# Tuning a minibinder against a Listeria chemotaxis protein

The target was the signaling domain of a methyl-accepting chemotaxis protein from Listeria, and the starting design was a 79-residue minibinder. All structures and binding effects described here were computed, not measured.

Target sequence: MNTLFAETLAYEKDELLGKTHADLCFTDFTDSPAYETFWKTLLSGEFIQDKLKRKSKNGEVLWLQATYIPIKENGVVTAIGKIAFDITDRILRTQSYSSEFSEIAQVLLKQADAGKEIGTKVQTELQLMQNHHQETQTQVNILKEDTQEIQEIVAIINKIASQTNLLALNAAIEAARAGENGRGFAVVADEVRKLSNQVEAAIRQVEESTKNITVNVSKMSAGIKEIEKSIHTSKEEISTSIDNSTKLEGSSKHLTEEALSFEKTV

Starting design: DLKEDVLEFAERFQEQFGDDAVVVDASLEEEDDDIIFVAPLLVTFKKKKYLVTLTIKFDKDTGKAKELTISVKRLKKKN

Modelled complex:
């Protein structure tokens, strides 16, 4: 329970001289058109209910919530009744809360701006990543084509080596049937056959290595597709983060507006 | 003697390649200690054209084959 002093003041008509009321008011109110309107309203018979700034015995600032009631005799206002509550502590706490809310809003605005700045930098980095990713896709496609060409060359070499081997075998048989007359030719045929066998063995190793490369290129292609999905997902996530920072900025501006409005209504 | 035996082998070699590979101009070359058989082949494989060069080196004195080389070059269309 606040220390409410309901003070009932009855002013006689001659006590309504502004001297006493003006002694309790700050000069900026008593010199304003509002003071004139204040008395016109009361003298017309209408009550006034308002938050009023006053000075204490010591000159300290007091805030009062007051109701002024005109008292009539024979249709003429002859006195003003007053009931007032000291609301200074409420006013000061409200001003402190409004200030604190404004400070919080400014911190949130800075955080929203920082979030948008970071988000924009991440968007730029993701675009650079996508450009690099496209270059990598091109290189893997080139590697795939080169590997296919090697496979074709390996098949050609294997065919030629096999045909050379067969020709050398046939030549060696014909040389053996010719006896003495084919002896030199037989040596040539046998030597060609030995070399053809060595080429076939070597090309089988190349074929196996090329098959392994083909498998690895397929794995790289699959990994490239997964990276593309990850880049697209990251782009969506950062767009959402930027939107959230924009909403935070809007909410922070509304908090500032509400804090100022709250202070005015006190 | 050795040169004649290599030449006889070269002739049979040139006759044995069929429609898929055409021997262009087989030749014998002599270098210091070697007789070198060179057979360039035009090969069509999966609608692509290749120059396949088969090279066999023989020792002049012994007649032993030292080396068999198969090089493959794809023939590209000119722009």
């Amino acid at each position: 329970m606040n220390t409410l002093f309901a003070e009932t003041l009855a002013y006689e008509k001659d006590e309504l001289l502004g001297k006493t009321h003006a002694d309790l008011c700050f000069t900026d109110f008593t010199d304003s058109p509002a003071y004139e309107t204040f008395w016109k309203t009361l003298l017309s018979g209408e009550f006034i209910q308002d938050k009023l700034k006053r000075k204490s015995k010591n000159g300290e600032v007091l805030w009062l919530q007051a109701t002024y009631i005109p008292i009539k005799e024979n249709g003429v206002v002859t006195a003003i009744g007053k009931i007032a509550f000291d609301i200074t502590d409420r006013i000061l706490r409200t001003q402190s809360y409004s200030s604190e809310f404004s400070e919080i809003a400014q911190v949130l605005l800075k955080q929203a701006d920082a979030g948008k700045e970071i988000g924009t930098k991440v968007q730029t980095e993701l675009q650079l990543m996508q450009n690099h990713h496209q270059e990598t896709q091109t290189q893997v496609n080139i590697l795939k084509e080169d590997t296919q060409e090697i496979q074709e060359i390996v098949a050609i070499i294997n065919k030629i080596a096999s045909q050379t081997n067969l020709l050398a075998l046939n030549a060696a048989i014909e040389a053996a049937r010719a006896g003495e007359n084919g002896r030199g030719f037989a040596v040539v045929a046998d030597e060609v056959r030995k070399l053809s066998n060595q080429v076939e063995a070597a090309i089988r190793q190349v074929e196996e290595s090329t098959k392994n490369i083909t498998v690895n290129v397929s794995k790289m292609s699959a990994g490239i597709k997964e990276i593309e999905k990850s880049i697209h997902t990251s782009k969506e996530e950062i767009s959402t983060s930027i939107d959230n920072s924009t909403k935070l900025e809007g909410s922070s501006k509304h908090l500032t507006e509400e804090a100022l409005s709250f202070e005015k209504t006190v | 003697d050795l040169k004649e035996d290599v030449l006889e082998f070269a002739e049979r070699f040139q006759e044995q390649f069929g429609d898929d590979a055409v021997v262009v101009d087989a030749s014998l070359e002599e270098e210091d200690d070697d007789i070198i058989f060179v057979a360039p082949l035009l090969v069509t494989f999966k609608k692509k054209k290749y120059l396949v060069t088969l090279t066999i080196k023989f020792d002049k004195d012994t007649g032993k084959a030292k080396e068999l080389t198969i090089s493959v070059k794809r023939l590209k269309k000119k722009n």

The binder lay across a helical surface of the target. Its first helix and the following loop ran from target Phe185 past Leu167 to Ile160. Its sheet covered target Val188, Val192 and Leu195 at one end, and Glu152, Ile153, Ile156 and Ile157 at the other. Each round mutated the best design so far and was judged against it.

## Helix 1 and the surface around target Val188

Round 1 tried F13S, which was predicted to bind worse. Binder Phe13, on helix 1, had rested against target Thr164 and Leu167, and the variant could not be placed reliably. A small, polar serine probably could not replace the ring's nonpolar surface.

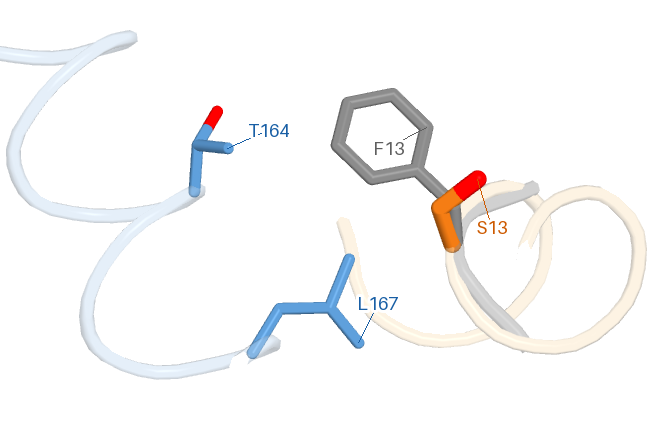
F13S beside target Thr164 and Leu167, with the old side chain in gray, the new one in orange and target residues in blue. Here and below, any dashes link polar atoms that lie close in one sampled model; the discussion ignores those that don't recur across predictions.

In round 2, F58M and K64H together lowered computed binding. Binder Phe58, on strand 3, had covered target Val188 and Val192, while Lys64, in a loop, had lain against target Glu191. No dependable pose emerged. Losing either a rigid ring or a positive charge near the glutamate could have been responsible.

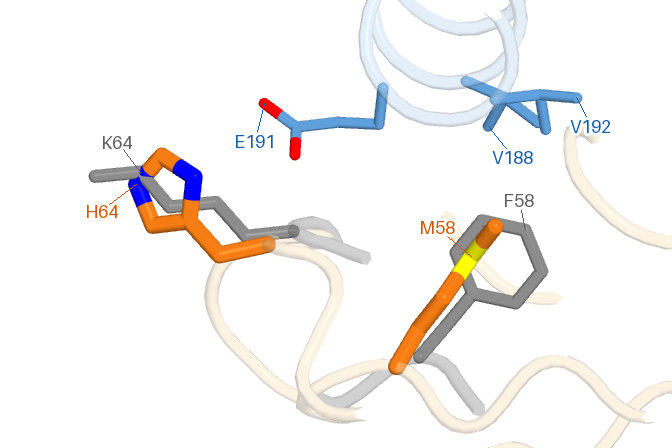
F58M and K64H, shown with target Val188, Glu191 and Val192.

Round 3 combined D5Y with K64W, and the predicted effect was negative. Binder Asp5, on helix 1, had touched target Gly184 and Phe185. Bulky aromatics here and opposite target Glu191 may have fitted poorly, but the variant's position was too uncertain to tell.

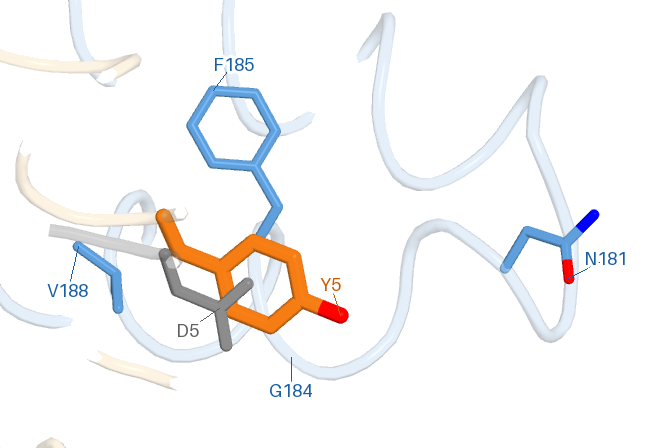
D5Y, shown with target Asn181, Gly184, Phe185 and Val188.

## The sheet near target Glu152 and Ile156

V43T and F45Y, both on strand 2, came in round 4 and were predicted to bind better. Binder Val43 had made no consistent contact, whereas Thr43 grazed target Ile156 and Lys159. Tyr45 kept the old ring's contacts with target Glu152, Ala155 and Ile156, while binder Phe13 lost touch with target Thr164. Each mutation added a hydroxyl, which may have suited this partly charged edge, though their contributions could not be separated. Both were carried forward.

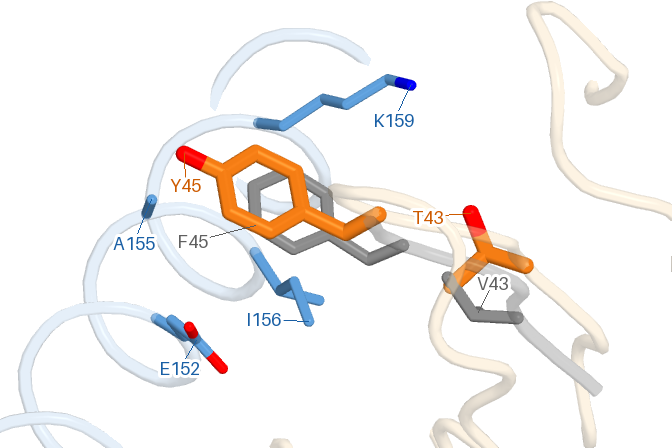
F45Y and V43T, shown with target Glu152, Ala155, Ile156 and Lys159.

Computed binding fell sharply in round 5, with R12S and V72I. Binder Arg12 had reached from helix 1 to target Glu174 and Phe185, and Val72, on strand 4, had nestled against target Ile153, Ile156 and Ile157. The variant had no trustworthy pose. Serine gave up reach and charge, and isoleucine may have crowded a snug site.

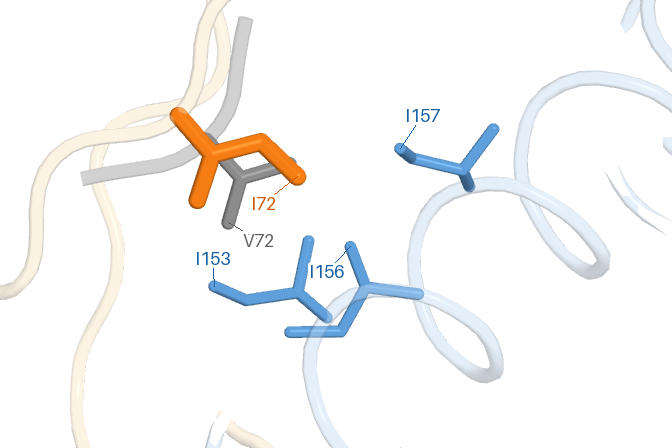
V72I, shown with target Ile153, Ile156 and Ile157.

The pairing of Y45V and V72L in round 6 was predicted to be deleterious. Binder Leu72 met the same isoleucines as valine had, but Val45 kept only target Ile156, releasing Glu152 and Ala155. Binder Lys46 picked up target Glu152, and binder Ile70 lost target Ile160. The missing ring was a plausible cause, though the larger residue at 72 may have contributed.

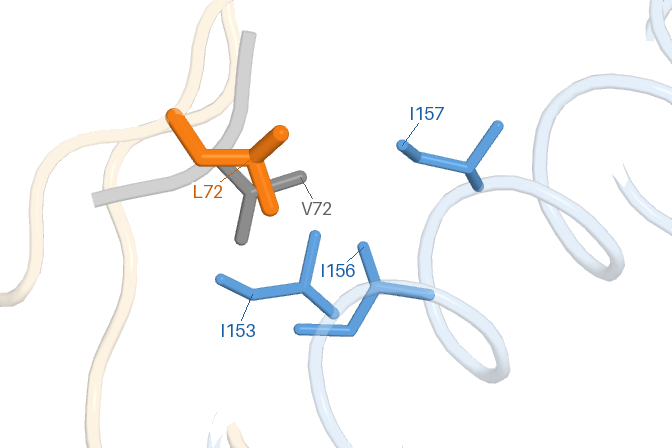
V72L, shown with target Ile153, Ile156 and Ile157.

## Helix 1 and its following loop

Round 7 introduced E8L alone, and the design was predicted to bind far better. At this helix 1 position, both glutamate and leucine lay against target Phe185, but a nonpolar side chain probably suited the aromatic face better than a carboxylate did. Elsewhere, binder Asp20 gained packing and a hydrogen bond with target Gln163, while binder Val6 and Ile70 lost target Val188 and Ile160, respectively. Leu8 joined the best design so far.

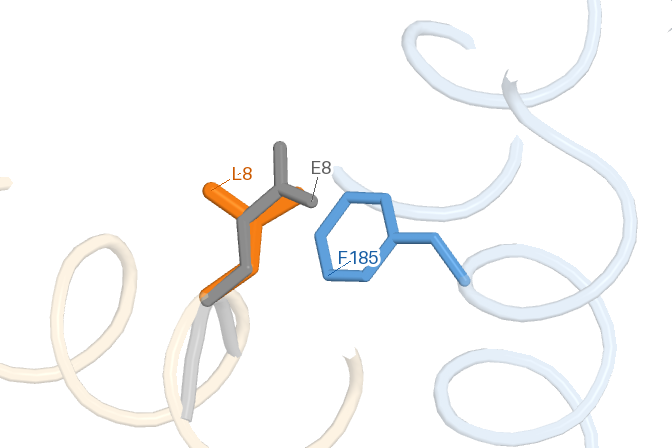
E8L, shown with target Phe185.

With L8A and F17T in round 8, computed binding went down. Binder Ala8 still touched target Phe185, with less surface to offer. In the loop, binder Phe17 had spanned target Ile160, Gln163 and Leu167, whereas Thr17 held none of them consistently. Binder Gln16 settled onto Leu167, and Asp20 lost its packing on Gln163. Either shortened side chain could have explained the decline.

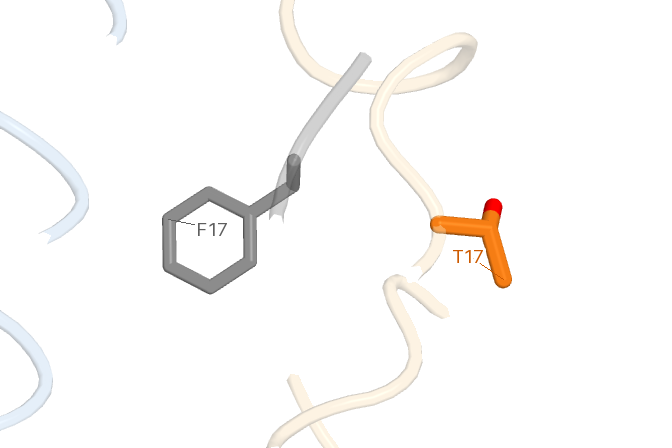
F17T, with the old binder laid onto the new pose and no target residue near enough to draw.

D5P, in round 9, had a strongly negative predicted effect. Binder Pro5 kept target Gly184 but lost Phe185. Binder Ile70 gained target Ile160 and Ala161, but Phe17 and Asp20 lost packing, and the backbone hydrogen bond from binder Ala65 to target Glu191 disappeared. Proline lacks an amide hydrogen and may have distorted helix 1, shifting the whole binder.

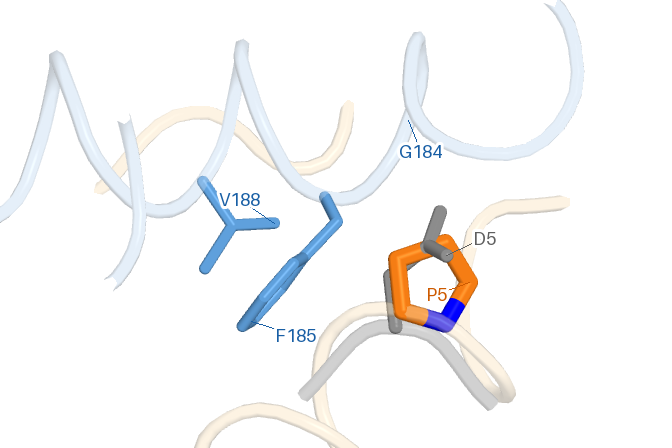
D5P, shown with target Gly184, Phe185 and Val188.

## Across the helix and sheet

Round 10 brought Q16M and I70M, and the variant was predicted to bind much worse. On helix 1, binder Met16 pressed against target Leu167, which glutamine had only brushed. On strand 4, Met70 reached target Ile160 and Ala161 as well as Ile157. However, binder Arg12, Phe17 and Leu68 lost target Glu174, Leu167 and Val199, respectively. The methionines may have gained local contact at the expense of the overall fit.

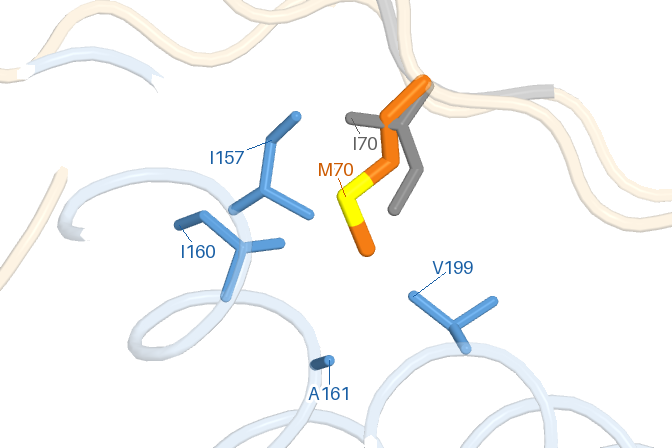
I70M, shown with target Ile157, Ile160, Ala161 and Val199.

In round 11, D20E with Y50L was predicted to be highly deleterious. Binder Asp20, in the loop, had touched target Lys159 and hydrogen-bonded to Gln163. Tyr50, on strand 3, had hydrogen-bonded to target Glu152 while covering Ile156. The variant could not be docked with confidence. Leucine cannot supply that hydrogen bond, and the longer glutamate may have been misplaced.

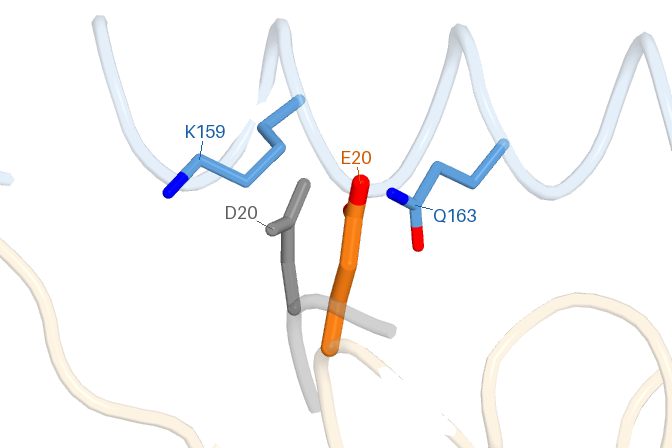
D20E, with the variant laid onto the earlier design's pose beside target Lys159 and Gln163.

F9A and K48E sent computed binding steeply down in round 12, leaving no reliable pose. Binder Phe9, on helix 1, had filled the space among target Leu167, Ala171, Phe185, Val188 and Val192. Lys48, on strand 3, had formed a salt bridge with target Glu152. A cavity at one site and charge repulsion at the other were both plausible penalties.

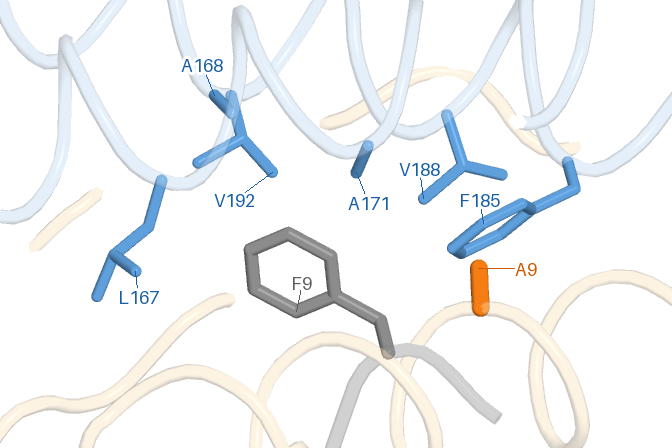
F9A, shown with target Leu167, Ala168, Ala171, Phe185, Val188 and Val192.

## Target Leu195, Thr164 and their neighbors

Round 13 tested A65G and L68M, with a positive predicted effect. In the loop, binder Gly65 gave up alanine's packing on target Glu191 and Leu195 but kept the backbone hydrogen bond to Glu191. On strand 4, Met68 retained target Leu195 and Val199 and added Ser196. Binder Ile70 regained target Ile160 and Ala161, while Asp20 let go of target Gln163. A more flexible loop and side chain may together have seated the sheet better, and both mutations were kept.

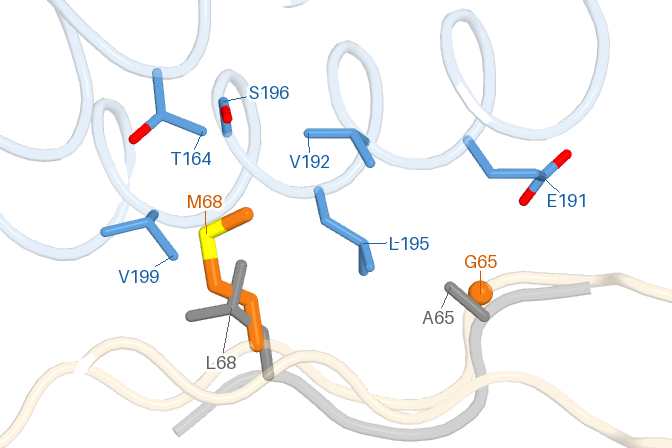
L68M and A65G, shown with target Thr164, Glu191, Val192, Leu195, Ser196 and Val199.

The round 14 variant, F13W with L54K, was predicted to bind far worse. Binder Trp13 stayed on target Leu167. On strand 3, Lys54 hydrogen-bonded to target Thr164, which leucine had scarcely reached. Binder Gln16 and Lys64 gained contacts, but Phe17 lost target Ile160 and Leu167, and Ile70 lost target Ala161. The larger ring or the new positive charge may have displaced these neighbors.

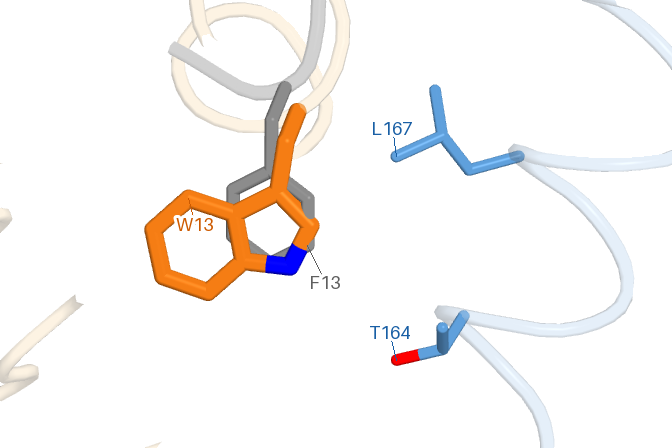
F13W, shown with target Thr164 and Leu167.

On its own in round 15, F58A was predicted to be strongly deleterious, and no credible pose remained. Alanine presumably left target Val188 and Val192 uncovered. Together with round 2, this suggested that the valines favored a broad, rigid ring.

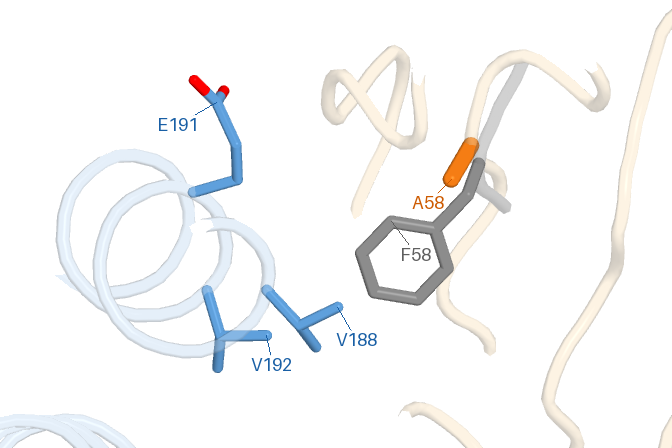
F58A, shown with target Val188, Glu191 and Val192.

L54E, in round 16, was predicted to be neutral and was not adopted. Binder Glu54 packed against target Thr164 and hydrogen-bonded to it, while binder Phe9 lost target Ala171. The new bond may only have repaid the cost of shielding a charge from water.

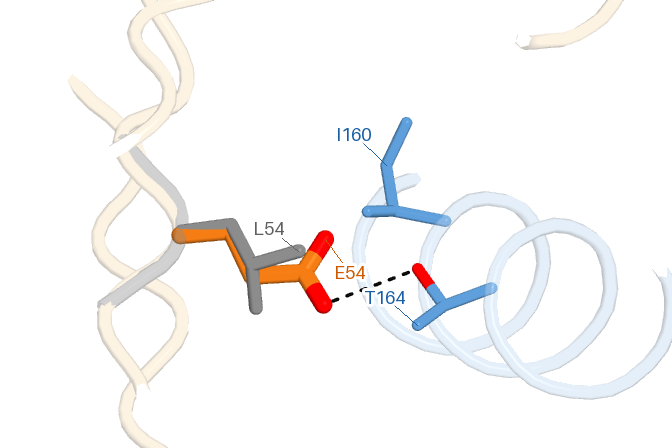
L54E, shown with target Ile160 and Thr164.

Round 17 made F17I, which left computed binding about the same and was also set aside. Binder Ile17 held target Gln163 and Leu167 but not Ile160, and binder Gln16 gained Leu167 as Phe9 lost it. Unlike the earlier threonine, isoleucine apparently offered enough nonpolar bulk to stand in for the ring.

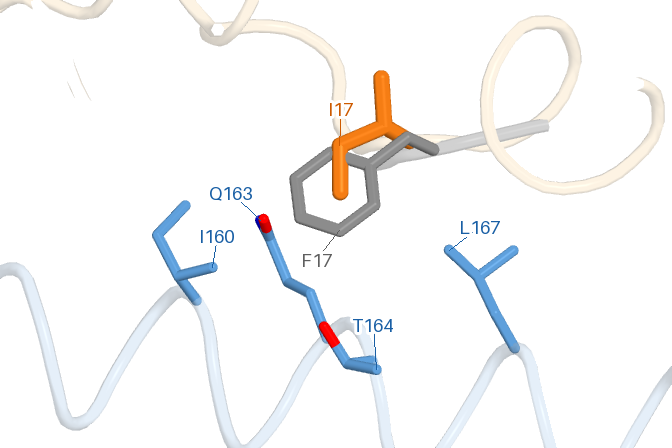
F17I, shown with target Ile160, Gln163, Thr164 and Leu167.

## What this target wants

The best design overall came from round 13 and carried E8L, V43T, F45Y, A65G and L68M. It was predicted to bind far better than the starting design, with a confidently modelled interface.

Final design: DLKEDVLLFAERFQEQFGDDAVVVDASLEEEDDDIIFVAPLLTTYKKKKYLVTLTIKFDKDTGKGKEMTISVKRLKKKN

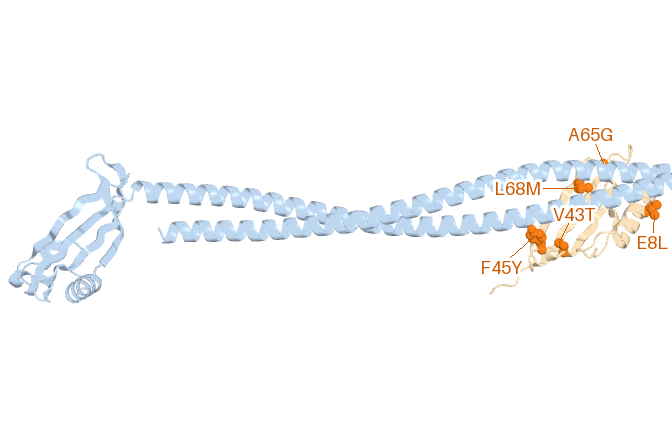
The final complex, with the target in pale blue, the binder in pale orange and side chains that differ from the start as orange spheres.

The predictions favored nonpolar cover for the target's exposed hydrophobic residues. The clearest evidence came from single mutations: binder Leu8 against target Phe185, binder Phe13 against target Leu167, and binder Phe58 over target Val188 and Val192. Binder Phe9, Ile70 and Val72 extended that cover, and position 17 accepted phenylalanine or isoleucine.

Paired mutations gave less certain support for binder Tyr45, Lys48 and Tyr50 around target Glu152, with Thr43 nearby, and for binder Arg12 opposite target Glu174. They also favored binder Gly65, with its backbone bond to target Glu191, alongside Met68 on target Leu195, Ser196 and Val199.

The predictions argued against proline at binder position 5 and against replacing the interface rings with small side chains. Extra contact was not enough in itself: neither the methionines at binder positions 16 and 70 nor a hydrogen bond from position 54 came with better computed binding.